The target is a bacterial DUF6972 domain-containing protein.

Target sequence: MAYELKHIPKSIEGTPAAERLITREGAAHVFPDMATLARVENAIFEGGQFTGAIVRGGTVTERFGMMFKTPIGYRIAADGSRIPLYYGEAKISANGPYHVMPRIGPAR

Starting nanobody (VHH), numbered sequentially rather than by an antibody scheme: QVQLAESGGGLVQPGGSLRLSCSASGGFNFKYYLGWYRQAPGKQRELVASILSRKNPITNYADSVKGRFTISRDNVEKRVYLEMNNLKPEDTAVYYCNAVGSGTQYWGQGTQVTVSS

Co-folded model of the target and the binder:
Amino acid sequence: MAYELKHIPKSIEGTPAAERLITREGAAHVFPDMATLARVENAIFEGGQFTGAIVRGGTVTERFGMMFKTPIGYRIAADGSRIPLYYGEAKISANGPYHVMPRIGPAR
Amino acid sequence: QVQLAESGGGLVQPGGSLRLSCSASGGFNFKYYLGWYRQAPGKQRELVASILSRKNPITNYADSVKGRFTISRDNVEKRVYLEMNNLKPEDTAVYYCNAVGSGTQYWGQGTQVTVSS
Repeated sequence: MAYELKHIPKSIEGTPAAERLITREGAAHVFPDMATLARVENAIFEGGQFTGAIVRGGTVTERFGMMFKTPIGYRIAADGSRIPLYYGEAKISANGPYHVMPRIGPAR
Repeated sequence: QVQLAESGGGLVQPGGSLRLSCSASGGFNFKYYLGWYRQAPGKQRELVASILSRKNPITNYADSVKGRFTISRDNVEKRVYLEMNNLKPEDTAVYYCNAVGSGTQYWGQGTQVTVSS
């Protein structure tokens, strides 16, 4: 059976979910819009590299990513700072939607 | 609705071999991530093997199957395969094909593999 899993909205700058994350955690890593997220996702799947797998609660999550030459997202902090991010990561697992997010570098 | 279809499962003796195949209905393109997962009764679905589908494919394997299983794909026939050699009773499970890309993740309905005397 095929499923459709969608991106979580809190990865997009200016959404209520992103703002709540900034308030709760002090900062969030966000794409500026859905178009950028889609472009980064396609690029990762076409030319990204496997950077590892983690097991958590019996679920394996595989990570794929790549560096970009221009900013693809930002770390936005509650103090107003907006720091450009150049690394895109996709995380794929059996138990839930896959995720794409901007990062400083590969997750471990 | 896109459907993935697995085939090639069956009953086999320990030490035997099977080749699983996965294809998709509709116009789905196997360009990106392709994976095989398995689930035994009472257990969580676990990764068996994956391939990032691009010009220079990258493959990954669960430690329990390394050296025995091989994931591959055929871009002309648009199929993904899992060659399973030196099968063990612990490999008994339903095997699922997984495809991910363009904001969508698809799963097949599974094919049973039983390794028993």

All structures and binding outcomes here were computed, not measured.

## Variant 1: G103→K

G103→K in CDR3 ranked far worse than the starting design. The glycine had hydrogen-bonded through its backbone to target E41 and Y98, whereas the lysine variant could not be placed reliably on the target. Lysine might seem a natural partner for E41, but its long, charged side chain may have been hard to accommodate where the loop lay so close.

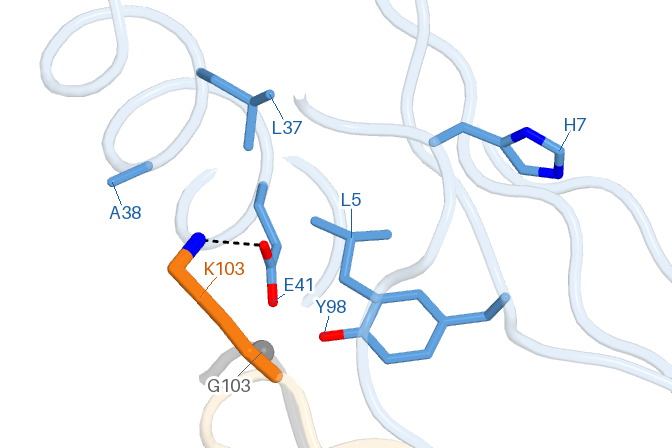
G103→K near target L37, A38, E41 and Y98, with the old side chain in gray, the new one in orange and target residues in blue. Each close-up shows one of several predicted models, with close polar atoms joined by dashes; the description keeps to bonds found in a majority of the models.

## Variant 2: Y106→F

Y106→F in CDR3 was predicted to be neutral, leaving the parent unchanged. The tyrosine had only grazed target A2 and Y3, and phenylalanine similarly brushed Y3 and E4. Binder V100 also lost its contact with target F45. With so little interaction at position 106, the hydroxyl was apparently dispensable.

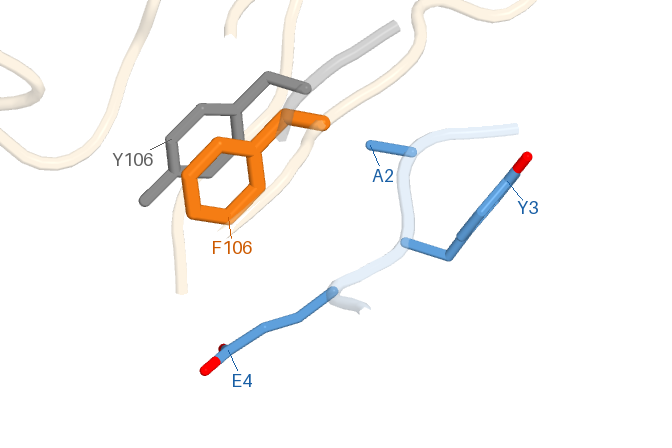
Y106→F beside target A2, Y3 and E4.

## Variant 3: V100→I

Computed binding went up with V100→I in CDR3, and this variant became the parent. Both side chains rested against target F45, I92 and Y98. Isoleucine keeps valine's β-branch and adds a carbon, which may have filled this hydrophobic patch more snugly. Nearby, binder Q105 gained packing against target Y98, while binder S102 lost its backbone hydrogen bond to target E41.

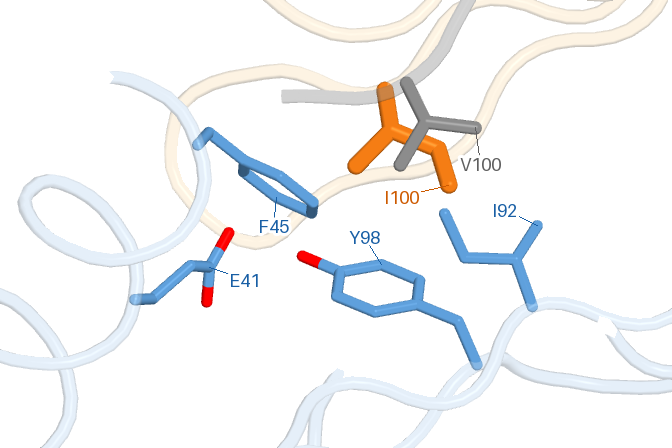
V100→I among target F45, I92 and Y98.

## Variant 4: T104→A

T104→A in CDR3 ranked about level with the parent and was not kept. Threonine had leaned on target E4, while alanine made only glancing contact with target A2 and Y98. Losing the E4 contact at no apparent cost suggested that the threonine side chain contributed little.

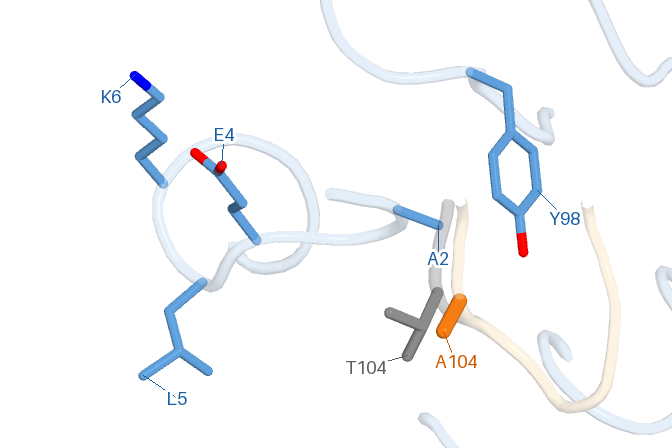
T104→A near target A2, E4 and Y98.

## Variant 5: R54→V, I100→L, S102→D

The combination of R54→V in CDR2 with I100→L and S102→D in CDR3 was far inferior by the score and was dropped. No reliable complex emerged. In the parent, R54 had hydrogen-bonded to the backbone of target G48, I100 had occupied the target's F45/I92/Y98 patch, and S102 had sat just within reach of target E41.

Valine cannot make arginine's side-chain hydrogen bond, leucine branches differently from isoleucine, and aspartate could repel E41. Any of these might have been responsible.

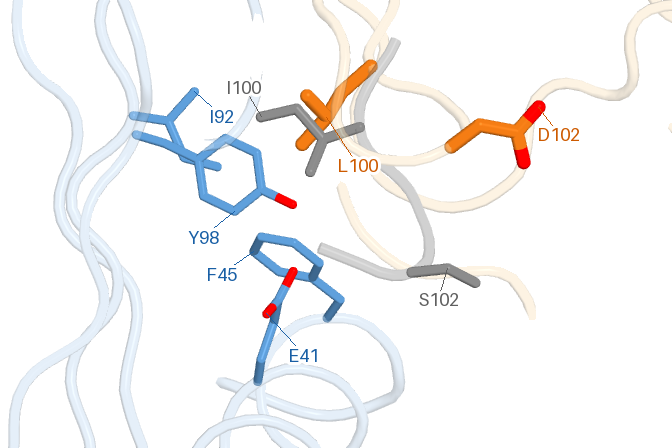
I100→L and S102→D near target E41, F45, I92 and Y98.

## Variant 6: Y32→G

Y32→G in CDR1 left computed binding essentially unchanged, so the parent stayed. The tyrosine had lain against target F45 and E46, and glycine scarcely reached F45. However, neighboring binder Y33 picked up contact with F45, which may have compensated for the missing ring.

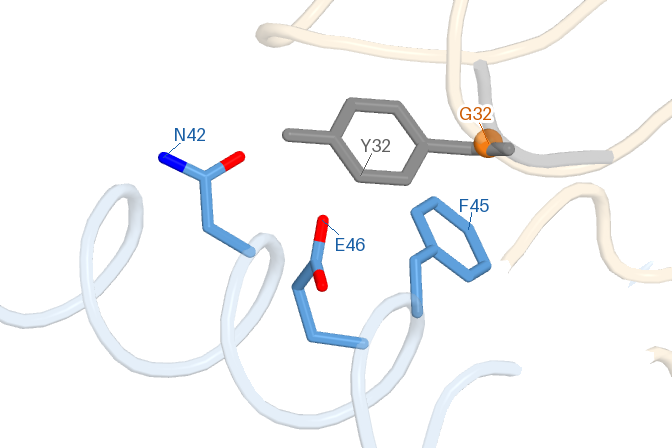
Y32→G beside target N42, F45 and E46.

## Variant 7: Q105→E

Q105→E in CDR3 was predicted to be strongly deleterious and was discarded. Glutamine had packed against target Y98, but with glutamate the model found no convincing binding mode. The two are nearly the same shape, so the likely problem was partly burying a negative charge, or losing the amide's ability to donate hydrogen bonds.

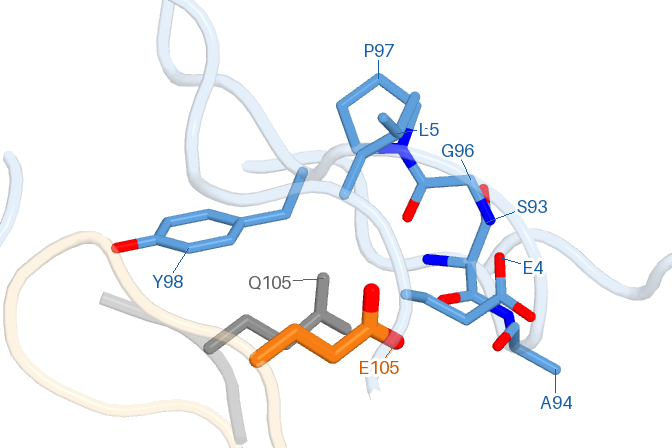
Q105→E near target S93, A94 and Y98.

## Variant 8: I100→Y

With I100→Y, computed binding fell sharply and the parent was retained. Isoleucine had nestled among target F45, I92 and Y98, whereas the tyrosine variant had no dependable docked structure. A patch that accepted valine and isoleucine probably lacked room for a rigid aromatic ring with a polar tip.

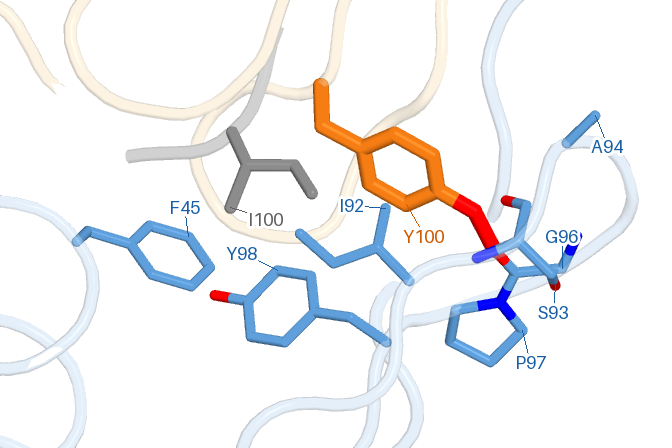
I100→Y among target F45, I92 and Y98.

## Variant 9: Y33→M, S50→D, L52→R

Y33→M in CDR1, together with S50→D and L52→R in CDR2, ranked far below the parent and was set aside. The complex could no longer be modelled with confidence. Binder Y33 and S50 had both hydrogen-bonded to target E62. Y33 had also packed against target E62, F64 and I92, and L52 against F45 and F64.

Methionine removed a hydrogen-bond donor, aspartate put an acid next to an acid, and arginine brought charge to an aromatic surface. Each was a plausible liability, but their effects could not be separated.

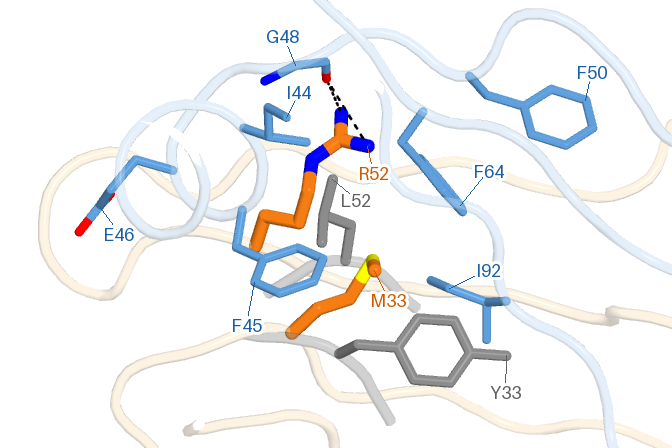
L52→R and Y33→M near target F45, F64 and I92.

## Variant 10: S50→G, L52→V, G103→Y

Combining S50→G, L52→V and G103→Y was also predicted to be highly deleterious, and none was carried forward. No trustworthy pose remained to inspect. Glycine removed the serine hydroxyl that had bonded to target E62, and valine shortened the side chain that had reached target F45 and F64. Tyrosine added a bulky ring where the binder backbone had met target E41 and Y98. Lost contacts, crowding or both could explain the result.

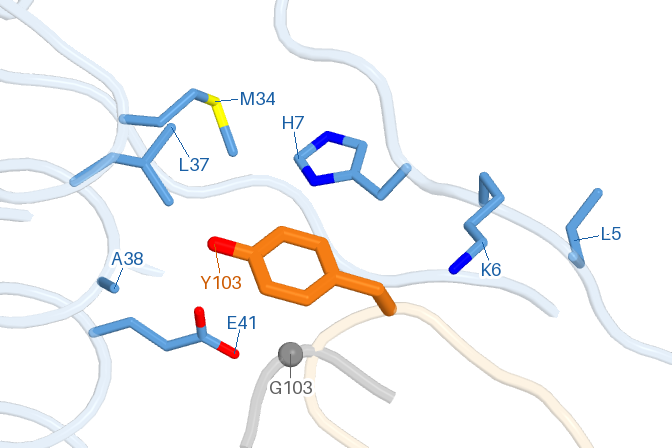
G103→Y near target M34, L37, A38 and E41.

## Variant 11: Y33→N

Y33→N alone ranked much worse, so the parent kept its tyrosine. That residue had combined a hydrogen bond to target E62 with packing against E62, F64 and I92, and without it the binder's placement became uncertain. Asparagine can donate hydrogen bonds, but it was probably too short and polar to do both jobs.

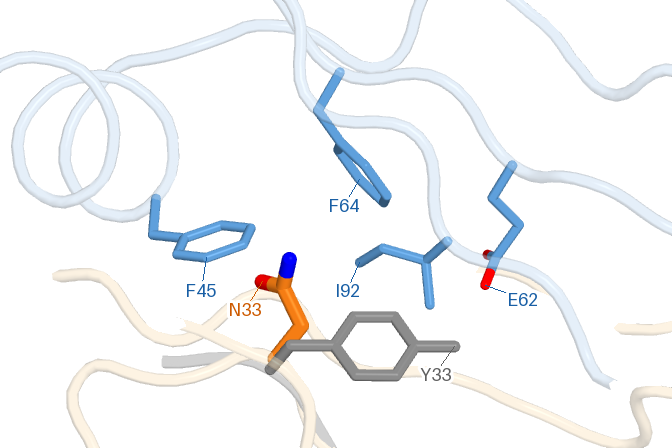
Y33→N, with the variant laid onto the earlier design's pose, near target F45, E62, F64 and I92.

## Variant 12: Y33→W

Y33→W was far inferior to the parent by the score and was rejected. It too gave no credible arrangement of the complex. Tryptophan offers plenty of aromatic surface for target F64 and I92, but it is wider than tyrosine and lacks the hydroxyl suited to target E62. Together with the asparagine result, this suggested a need for tyrosine's particular shape and donor position.

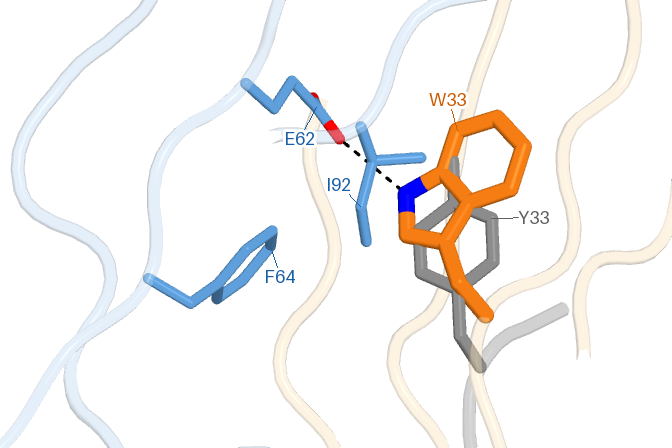
Y33→W beside target E62, F64 and I92.

## Variant 13: G103→L

G103→L was predicted to be beneficial and gave the new parent. Leucine kept the backbone hydrogen bond to target E41, lost the one to Y98, and added packing against L37 and A38 on the target helix. Elsewhere, binder R45 gained a hydrogen bond to the backbone of target A94, binder I58 met target Q49, and binder S102 regained its backbone bond to E41.

Position 103 therefore had room for a side chain. The nonpolar surface of L37 and A38 probably suited leucine better than the charged lysine tried earlier.

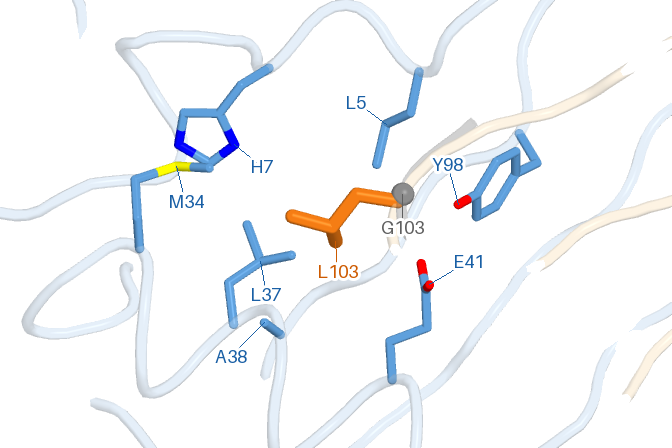
G103→L near target L37, A38, E41 and Y98.

## Variant 14: I100→V

The reversion I100→V made no real difference to the ranking, and isoleucine stayed. Valine touched target F45, I92 and Y98 just as isoleucine had, and binder L103 gained a backbone hydrogen bond to Y98. Isoleucine's earlier advantage seemed to depend on its surroundings, with either residue adequate once L103 was present.

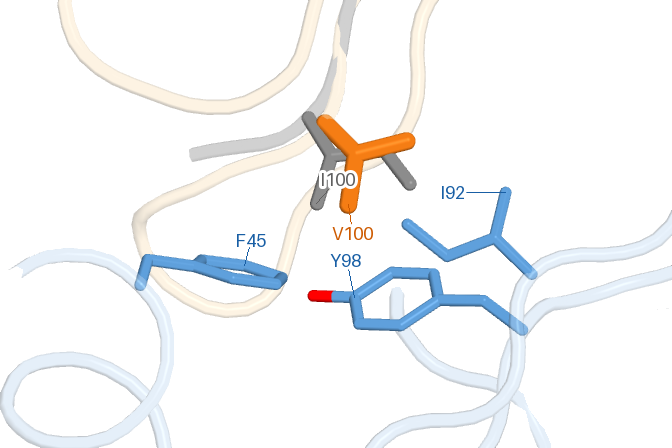
I100→V among target F45, I92 and Y98.

## Variant 15: Y32→G, S53→N, T104→A

Y32→G, S53→N and T104→A together were superior by the score, and all three were carried forward. Position 32 went from packing on target N42 and F45 to just skimming F45, and binder Y33 again moved into contact with F45. Position 53 in CDR2 had no stable target contact before or after. A104 gave up threonine's packing on target E4 but kept the backbone hydrogen bond to Y98. Binder R54 gained contact with target E46, while binder I58 lost target Q49.

Y32→G and T104→A had each been neutral on an earlier parent, and S53→N was never tested alone. The contacts did not clearly explain the gain, and no single mutation could be credited.

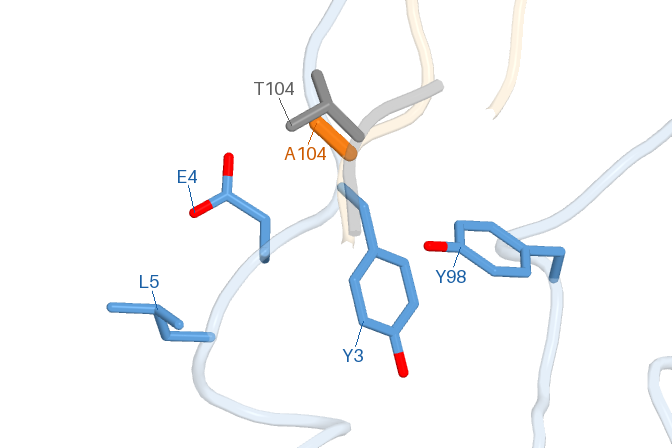
T104→A near target Y3, E4 and Y98.

## Variant 16: R54→K, L103→K, Y106→R

Computed binding dropped steeply with R54→K, L103→K and Y106→R, so the parent stood. K54 lost arginine's packing on target E46 and G47 and its hydrogen bond to the G48 backbone. K103 kept the backbone bond to target E41 but lost the packing on L37, A38 and E41. R106 made no lasting contact where tyrosine had brushed target M1 and A2.

The hydrogen bonds from binder R45, S102 and A104 to the target also disappeared, although binder W107 gained contact with target A94. Lysine at 103 had already fared badly alone, making it a suspect, but the other mutations may have contributed.

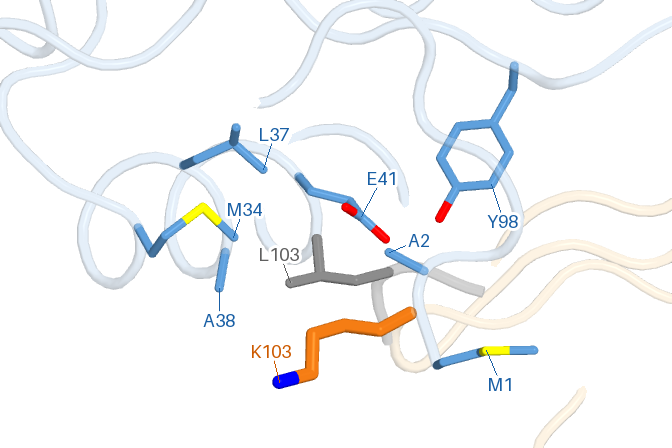
L103→K near target L37, A38 and E41.

## Variant 17: R54→M

R54→M ranked worse than the parent and was not adopted. Arginine had lain along target E46 and G47 and hydrogen-bonded to the backbone of G48, whereas methionine held no consistent contact. Methionine is also long and flexible, so the missing feature was probably the guanidinium group, which can donate to a backbone carbonyl and complement a nearby acid.

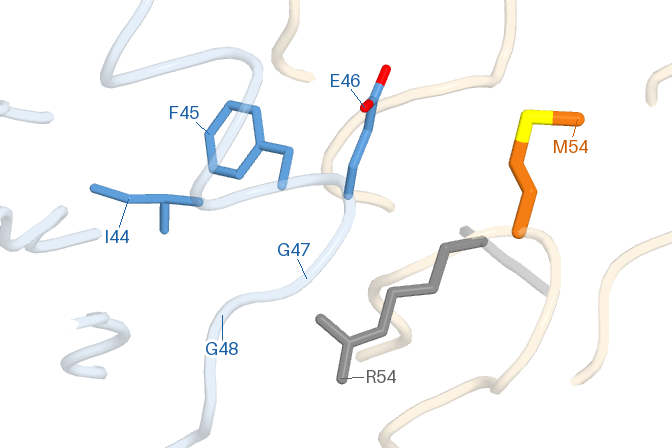
R54→M near target E46, G47 and G48.

## The resulting design

The best design overall was variant 15, carrying Y32→G, S53→N, V100→I, G103→L and T104→A. It ranked far better than the start, and its interface was predicted with confidence.

Final sequence: QVQLAESGGGLVQPGGSLRLSCSASGGFNFKGYLGWYRQAPGKQRELVASILNRKNPITNYADSVKGRFTISRDNVEKRVYLEMNNLKPEDTAVYYCNAIGSLAQYWGQGTQVTVSS

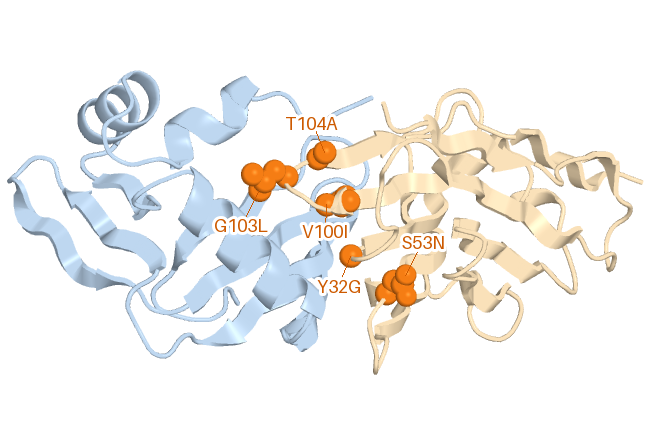
The whole final complex, with the target in pale blue, the binder in pale orange and side chains that differ from the start as orange spheres.

## What the predictions favor

The predictions favored close-fitting hydrophobic side chains on the target's F45, F64, I92 and Y98 surface, with hydrogen-bond donors for target E62. On the binder, that meant tyrosine at 33, which served both purposes, and isoleucine or valine at 100. Leucine was preferred at 103, facing target L37 and A38, as were arginine at 54, reaching the target G48 backbone, and uncharged glutamine at 105, beside target Y98.

Binder S50 and L52 supported the central patch, though they were only changed in combinations. The final model also included CDR3 backbone bonds to target Y3, E41 and Y98, a salt bridge from binder K31 to target E46, and framework contacts with target F50, V60 and A94. None of these was tested in isolation. Binder positions 32 and 104 needed little or no side chain, and 106 accepted phenylalanine.

The substitutions to avoid, by these predictions, were asparagine or tryptophan at 33, methionine at 54, tyrosine at 100, lysine at 103 and glutamate at 105. Even beside the target's glutamates, added positive charge was no substitute for a good fit.